# A nanobody against the Spartinivicinus TyeA family type III secretion system gatekeeper subunit

Target sequence: MYNKEQFFKDLLVLQDKSWVRANDIDNFVNALNLKDAEEVIGFLQQFKQLVREIPVEAFNDMDHRFNLLEAIQEALDIAIEKEEDELQ

Starting nanobody (numbered sequentially, not by an antibody scheme): QVQLVESGGGSVQAGGSLRLSCAASGSISSFYAMAWFRQAPGKGREGVAVIEKRPHYADAVKGRFTISQDNAKNTLYLQMNSLKPEDTAMYYCAAQEYYRLLSTKFDLSSYDYWGQGTQVTVSS

Folding the sequences together gives this model.
Amino acid sequence: MYNKEQFFKDLLVLQDKSWVRANDIDNFVNALNLKDAEEVIGFLQQFKQLVREIPVEAFNDMDHRFNLLEAIQEALDIAIEKEEDELQ
Amino acid sequence: QVQLVESGGGSVQAGGSLRLSCAASGSISSFYAMAWFRQAPGKGREGVAVIEKRPHYADAVKGRFTISQDNAKNTLYLQMNSLKPEDTAMYYCAAQEYYRLLSTKFDLSSYDYWGQGTQVTVSS
């Protein structure tokens, strides 16, 4: 179960990077040992929503908030495209 | 602990056929993917065929090899037709338990379980 405490720990790890990329999201997601694309897509959508719910004022840097949301979206787009290709 | 055991290797003349089997100690339907890799002497291990929701093949074997699985028998197969001397290698069965977002289909690091291999030798 993905809880609030684990979310903030994961967010802190990602905040240590000056620029978050889809590969950083990939490493994070792979550590969760999810079974298929549906689980990964669902998780990334939930994680994106949790980030959006953090008050803007709680971020030290608005560029980092946008960068993180963009990186999550890039990871989502990759997962969706791979699943569409697998289904044909 | 999942164990994978390959069988069906052997020696055959060019143009011949072989069928490899990979018996799994657990349910293969629980894996995200299963694959065959091969390694020729002095070369790196390379992908041959993978089955996720559908089969995918390395270019060198398309049209000649067919990957399949029988979930009731927990067995992965590789039918190898029109064999060439270039196909000579140790063939390994591999299983990927979890989805990997940025992996390619033949990234070795994505495969959690490996068999010990079966030798295929194709003579001219």

All structures and binding outcomes here were computed, and none was measured.

## CDR1 and CDR3 at the target's Leu34–Asp36 loop

The first design made the swap Tyr99Phe in CDR3. The tyrosine lay against target Asp36, Ala37 and Val40, with a backbone hydrogen bond to Leu34. By the model, binding was about as likely as before, so the starting sequence remained the baseline. Phenylalanine kept those contacts and added target Lys82, suggesting that the hydroxyl was dispensable.

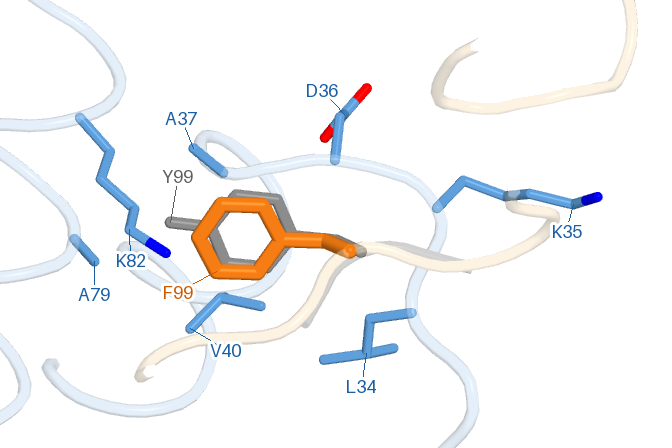
Tyr99Phe near target Leu34, Ala37 and Val40, with the old side chain gray, the new one orange and target residues blue. The close-ups each come from a single predicted structure, whose polar contacts are dashed; some don't hold up in repeat predictions, and the text doesn't count them.

Tyr32His replaced a CDR1 ring that rested on target Asp36. The model found this design more likely to bind, and it became the baseline. Histidine hydrogen-bonded to the backbone of target Lys35, so a smaller ring with polar nitrogens probably suited this loop better.

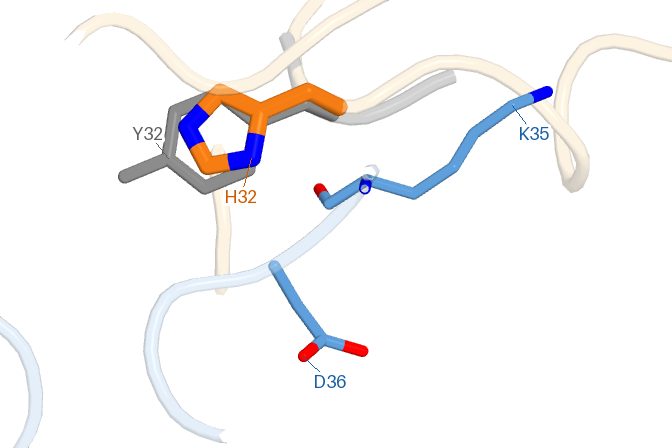
Tyr32His beside target Lys35 and Asp36.

## CDR2 and CDR3 along the target's helices

In Arg54Ile + Arg100Ala, the CDR2 arginine had hydrogen-bonded to the backbone of target Asp85 and Glu86, while the CDR3 arginine bonded to Lys82 through its own backbone. Predicted binding became less likely. Ala100 kept its bond and Ile54 still touched Glu86, but the side-chain hydrogen bonds at 54 were gone. That loss may explain the result, though neither swap was tested alone.

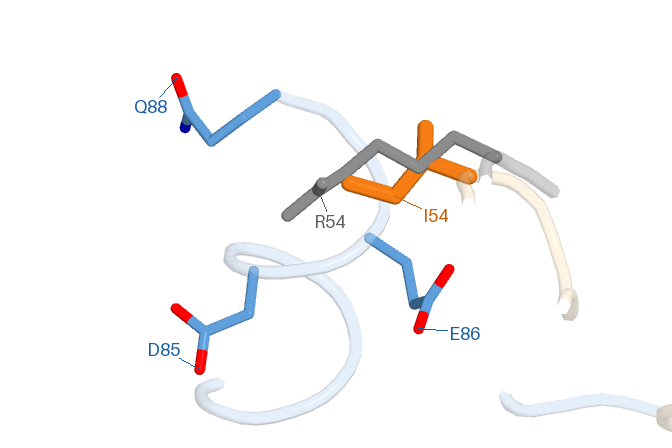
Arg54Ile near target Asp85, Glu86 and Gln88.

Tyr99Phe returned on the His32 baseline, where the tyrosine still met target Leu34, Asp36, Ala37 and Val40. The modelled likelihood of binding was again about the same, and tyrosine stayed. Phenylalanine also reached target Ala79 and Lys82, but binder Lys53 lost its salt bridge to target Glu83, perhaps offsetting the gain.

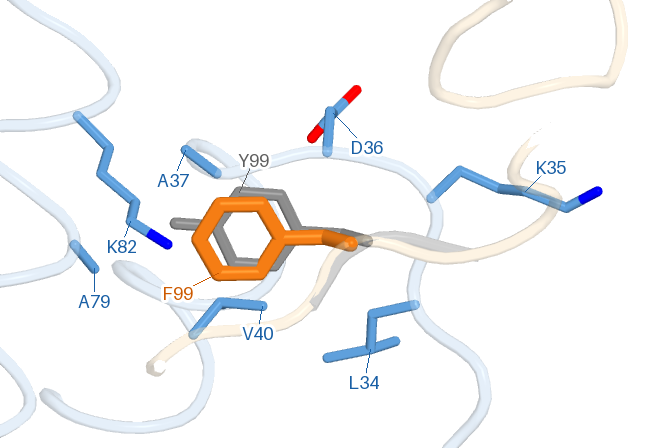
Tyr99Phe among target Ala37, Val40, Ala79 and Lys82.

Next came Lys53Asn + Leu101Lys + Ser103Glu. Binder Lys53 had formed salt bridges with target Glu38 and Glu83, Leu101 sat against Asp26, Ala75, Ile78 and Ala79, and the Ser103 backbone bonded to Lys82. This design was far less likely to bind, by the model, which could not place it reliably. Lost salt bridges and a charge in a largely nonpolar site were both plausible causes.

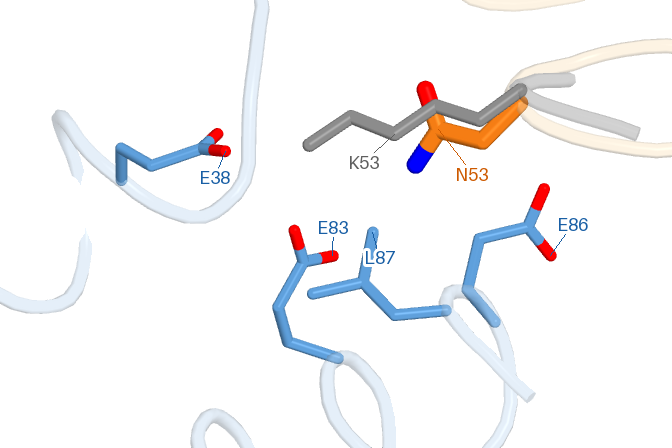
Lys53Asn, laid onto the earlier design's pose, near target Glu38, Glu83 and Glu86.

Tyr99Asn removed the ring lying against target Asp36, Ala37 and Val40. The model rated binding far less likely. Asparagine preserved the backbone bond to target Leu34 but lost Ala37. Since phenylalanine had been tolerated, the position seemed to need a large nonpolar surface.

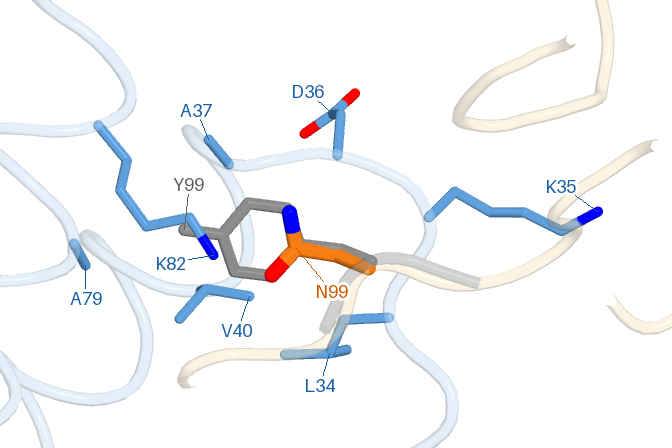
Tyr99Asn beside target Leu34, Asp36, Ala37 and Val40.

His56Ile + Tyr99Asn + Leu101Tyr changed a CDR2 histidine hydrogen-bonded to target Glu86, the ring at Ala37 and Val40, and the leucine at Ala75 and Ile78. Binding was predicted to be far less likely, and no dependable pose emerged. Tyr99Asn had been damaging by itself, so little could be learned about the other swaps.

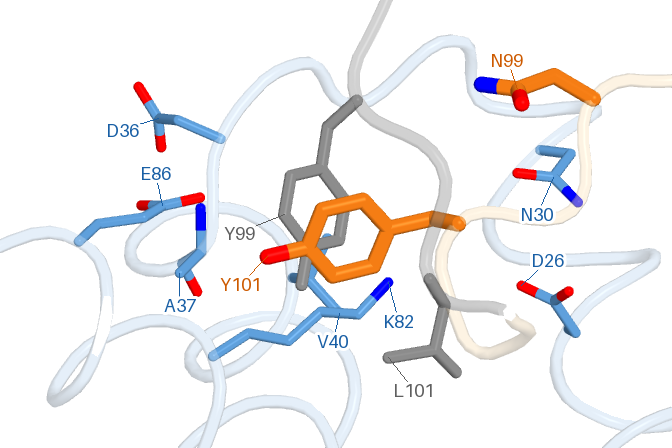
Leu101Tyr and Tyr99Asn near target Asp26, Ala37, Val40 and Lys82.

Glu52Ile replaced a CDR2 acid that touched target Glu86, putting like charges close together. By the model, the design was less likely to bind. Isoleucine kept the contact without the repulsion, but binder Lys53 lost its bonds to target Glu83 and Glu86, and binder Arg54 its bond to Asp85. On this baseline, disturbing the neighbours apparently outweighed removing the charge.

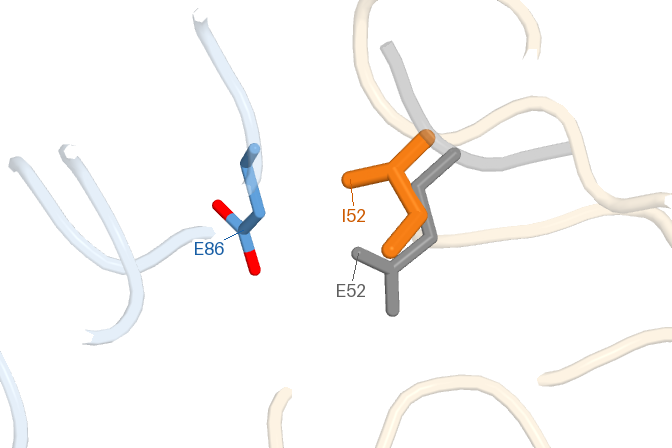
Glu52Ile next to target Glu86.

## The CDR3 tip and its flanks

Tyr98Asp + Leu102Tyr + Ser103Phe altered a tyrosine against target Asn33 and Lys35, a leucine against Asn23, Asp26 and Ile78, and the serine bonded to Lys82. The computed chance of binding fell steeply. Asp98 and Phe103 only grazed the target, Tyr102 lost the backbone bond to Asp26, and CDR1 lost its bonds to Lys35. The loops had probably shifted, though no single swap could be blamed.

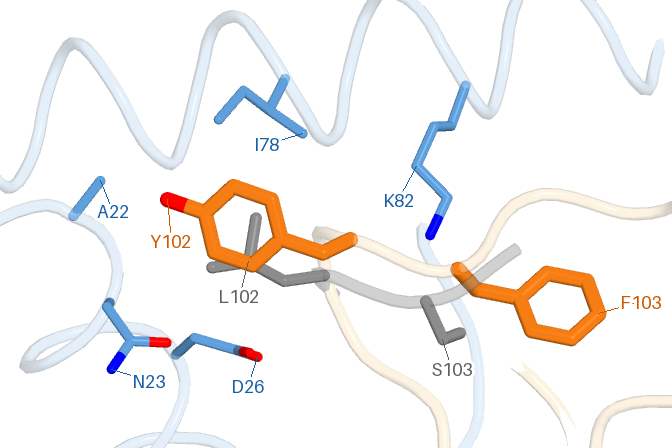
Leu102Tyr and Ser103Phe near target Asn23, Asp26, Ile78 and Lys82.

Tyr99Phe + Leu101Ile changed the ring at target Ala37 and Val40 together with the leucine at Asp26, Ala75, Ile78 and Ala79. The model judged the pair more likely to bind, and both swaps entered the baseline. Ile101 reached target Val40 and gained a backbone bond to Asp26, while Phe99 took over Ala79 and added a backbone bond to Lys35. As Tyr99Phe alone had been neutral, the gain probably came from isoleucine's branching or from the way the two fitted together.

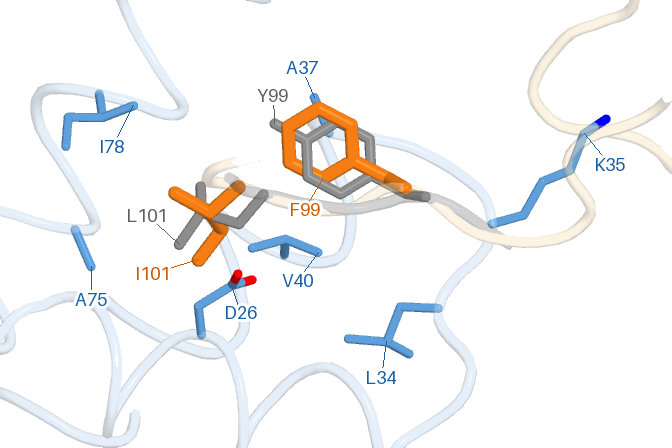
Tyr99Phe and Leu101Ile among target Leu34, Val40, Ala75 and Ile78.

Glu52Ile + Ser103Pro + Lys105Glu followed. Binder Glu52 sat near target Glu86, Lys105 formed a salt bridge with that same acid, and the Ser103 backbone bonded to Lys82. This design was more likely to bind, by the model, and became the baseline. Ile52 touched Glu86, Pro103 kept the backbone bond, and Glu105 made no lasting target contact. Elsewhere, binder His32 bonded to target Asp36, binder Arg100 bonded to Asn30, and binder Leu102 reached Ala22. Proline may have stiffened CDR3 favorably, but that was not isolated, and Glu52Ile alone had hurt an earlier baseline.

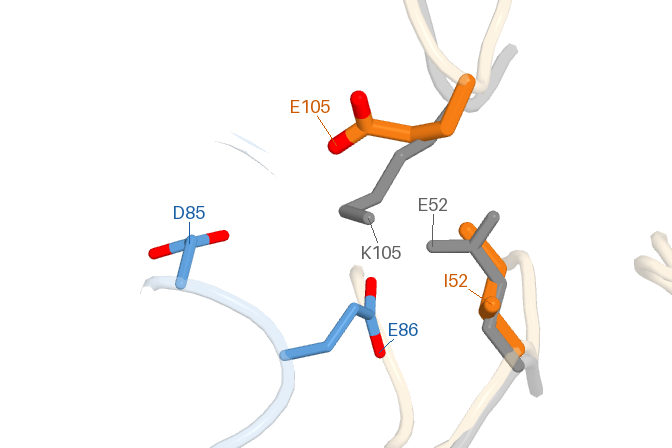
Glu52Ile and Lys105Glu near target Asp85 and Glu86.

Phe99Arg + Leu102Asn replaced the ring spanning target Ala37, Val40 and Ala79 and the leucine covering Ala22, Asn23, Asp26 and Ile78. The prediction made binding far less likely and gave no trustworthy placement. Both swaps put polar groups on partly nonpolar surfaces, so either could have been responsible.

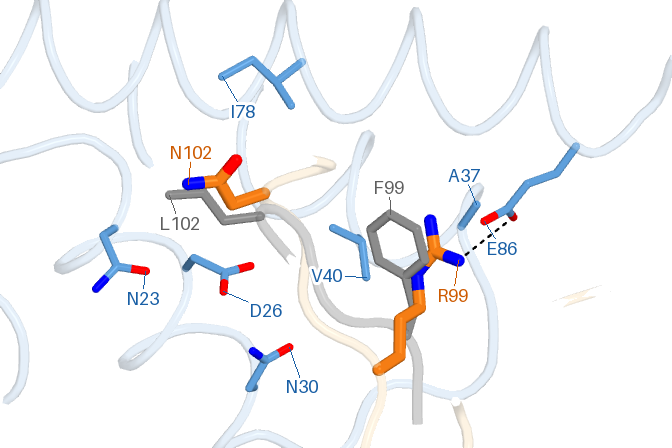
Phe99Arg and Leu102Asn near target Asn23, Ala37, Val40 and Ile78.

Phe99Tyr + Ile101Leu restored the starting residues where phenylalanine touched target Ala79 and Lys82 and isoleucine touched Val29 and Val40. By the model, binding became far less likely. Those contacts disappeared, although Leu101 picked up Ala79, and binder His32 lost its bond to target Asp36. Such similar side chains giving so large a drop suggested a close fit to shape.

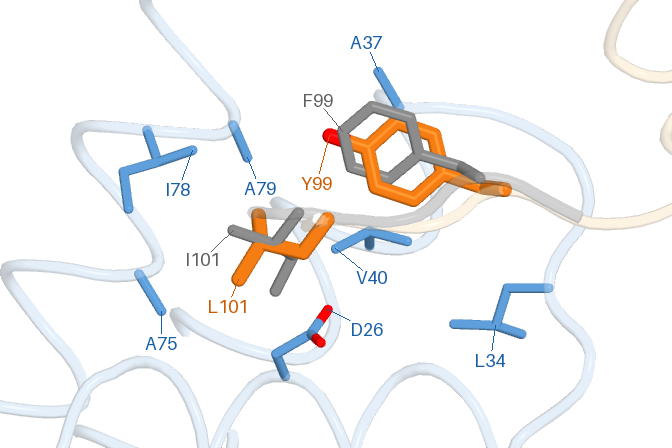
Ile101Leu and Phe99Tyr among target Ala37, Val40, Ile78 and Ala79.

In Phe31Gln + Tyr98Gln + Ile101Val, the CDR1 phenylalanine had only brushed target Lys35, the tyrosine lay on Asn33 and Leu34, and the isoleucine met Val29, Val40, Ala75 and Ile78. The model considered this design far less likely to bind and could not settle on a pose. Valine may have underfilled the site, but losing two aromatic rings could also have mattered.

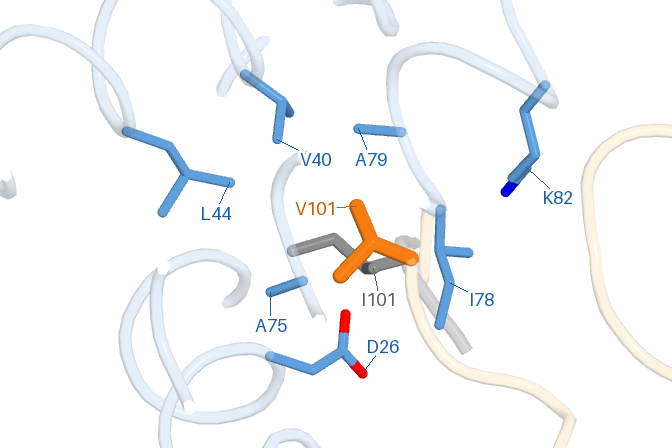
Ile101Val near target Val40, Leu44, Ala75 and Ile78.

## Target Asp26 and the acidic C-terminal end

Arg54Lys + Leu102Arg changed the arginine bonded to target Asp85 and Glu86 and the leucine against Ala22, Asn23, Asp26 and Ile78. Modelled binding was much less likely. Lys54 moved to target Gln88, and Arg102 formed salt bridges with Asp26 and Glu74 but left Ala22, Asn23 and Ile78. The new charge pairs apparently could not repay the lost packing and hydrogen bonds.

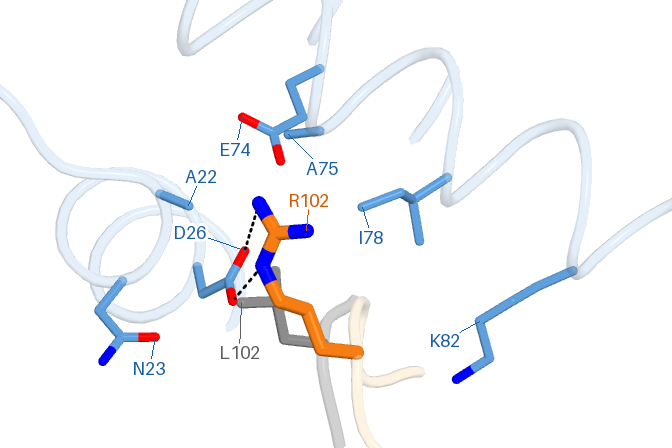
Leu102Arg near target Asp26, Glu74 and Ile78.

Arg54His + Arg100Leu removed arginines that formed salt bridges with target Asp85 and Asp26, respectively; Arg100 also hydrogen-bonded to Asn30. This design was far less likely to bind, by the model. His54 shifted to target Leu87 and Gln88, while Leu100 still touched Asn30 without the side-chain bond. Both salt bridges were lost, a probable cost on so acidic a surface.

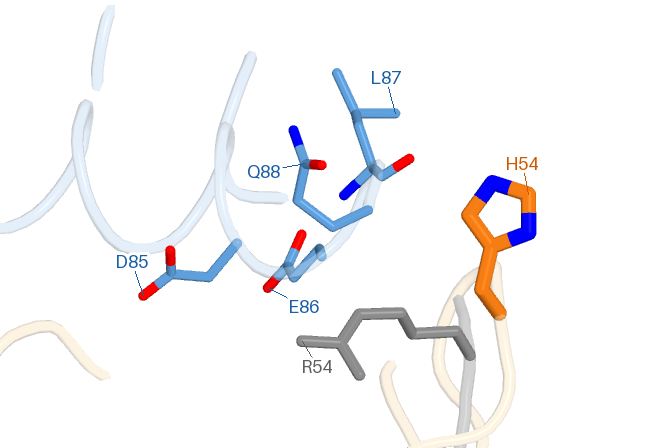
Arg54His beside target Asp85, Glu86, Leu87 and Gln88.

## The resulting interface

The best design carried Tyr32His + Glu52Ile + Tyr99Phe + Leu101Ile + Ser103Pro + Lys105Glu. The model placed it confidently and rated it far more likely to bind than the starting nanobody.

Final sequence: QVQLVESGGGSVQAGGSLRLSCAASGSISSFHAMAWFRQAPGKGREGVAVIIKRPHYADAVKGRFTISQDNAKNTLYLQMNSLKPEDTAMYYCAAQEYFRILPTEFDLSSYDYWGQGTQVTVSS

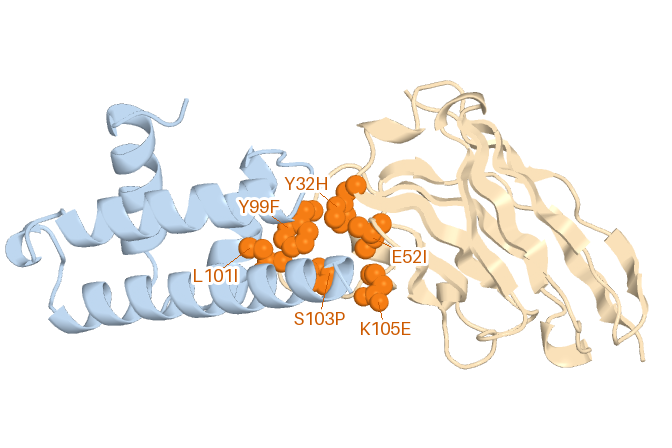
The whole final complex, with the target pale blue, the binder pale orange and side chains that differ from the start as orange spheres.

The predictions favored a nonpolar CDR3 tip: Phe99 against target Ala37, Val40 and Ala79, Ile101 against Val29, Val40, Ala75 and Ile78, and Leu102 against Ala22 and Ile78. The tip's backbone bonded to target Asp26, Leu34, Lys35 and Lys82, with binder Tyr98 and His32 supplying rings along the Asn33–Asp36 stretch.

Around that core, they favored basic and hydrogen-bonding side chains: binder Lys53 for target Glu38 and Glu83, Arg54 for Asp85, His56 for Glu86, and Arg100 for Asp26 and Asn30. Support for these came from contacts and combined swaps, and Ile52, Pro103 and Glu105 were favored only as a set.

The predictions argued most directly against a small polar residue at binder position 99. Designs that put charge at 99, 101 or 102, or replaced Arg54 or Tyr98, also fared poorly, though always alongside other swaps.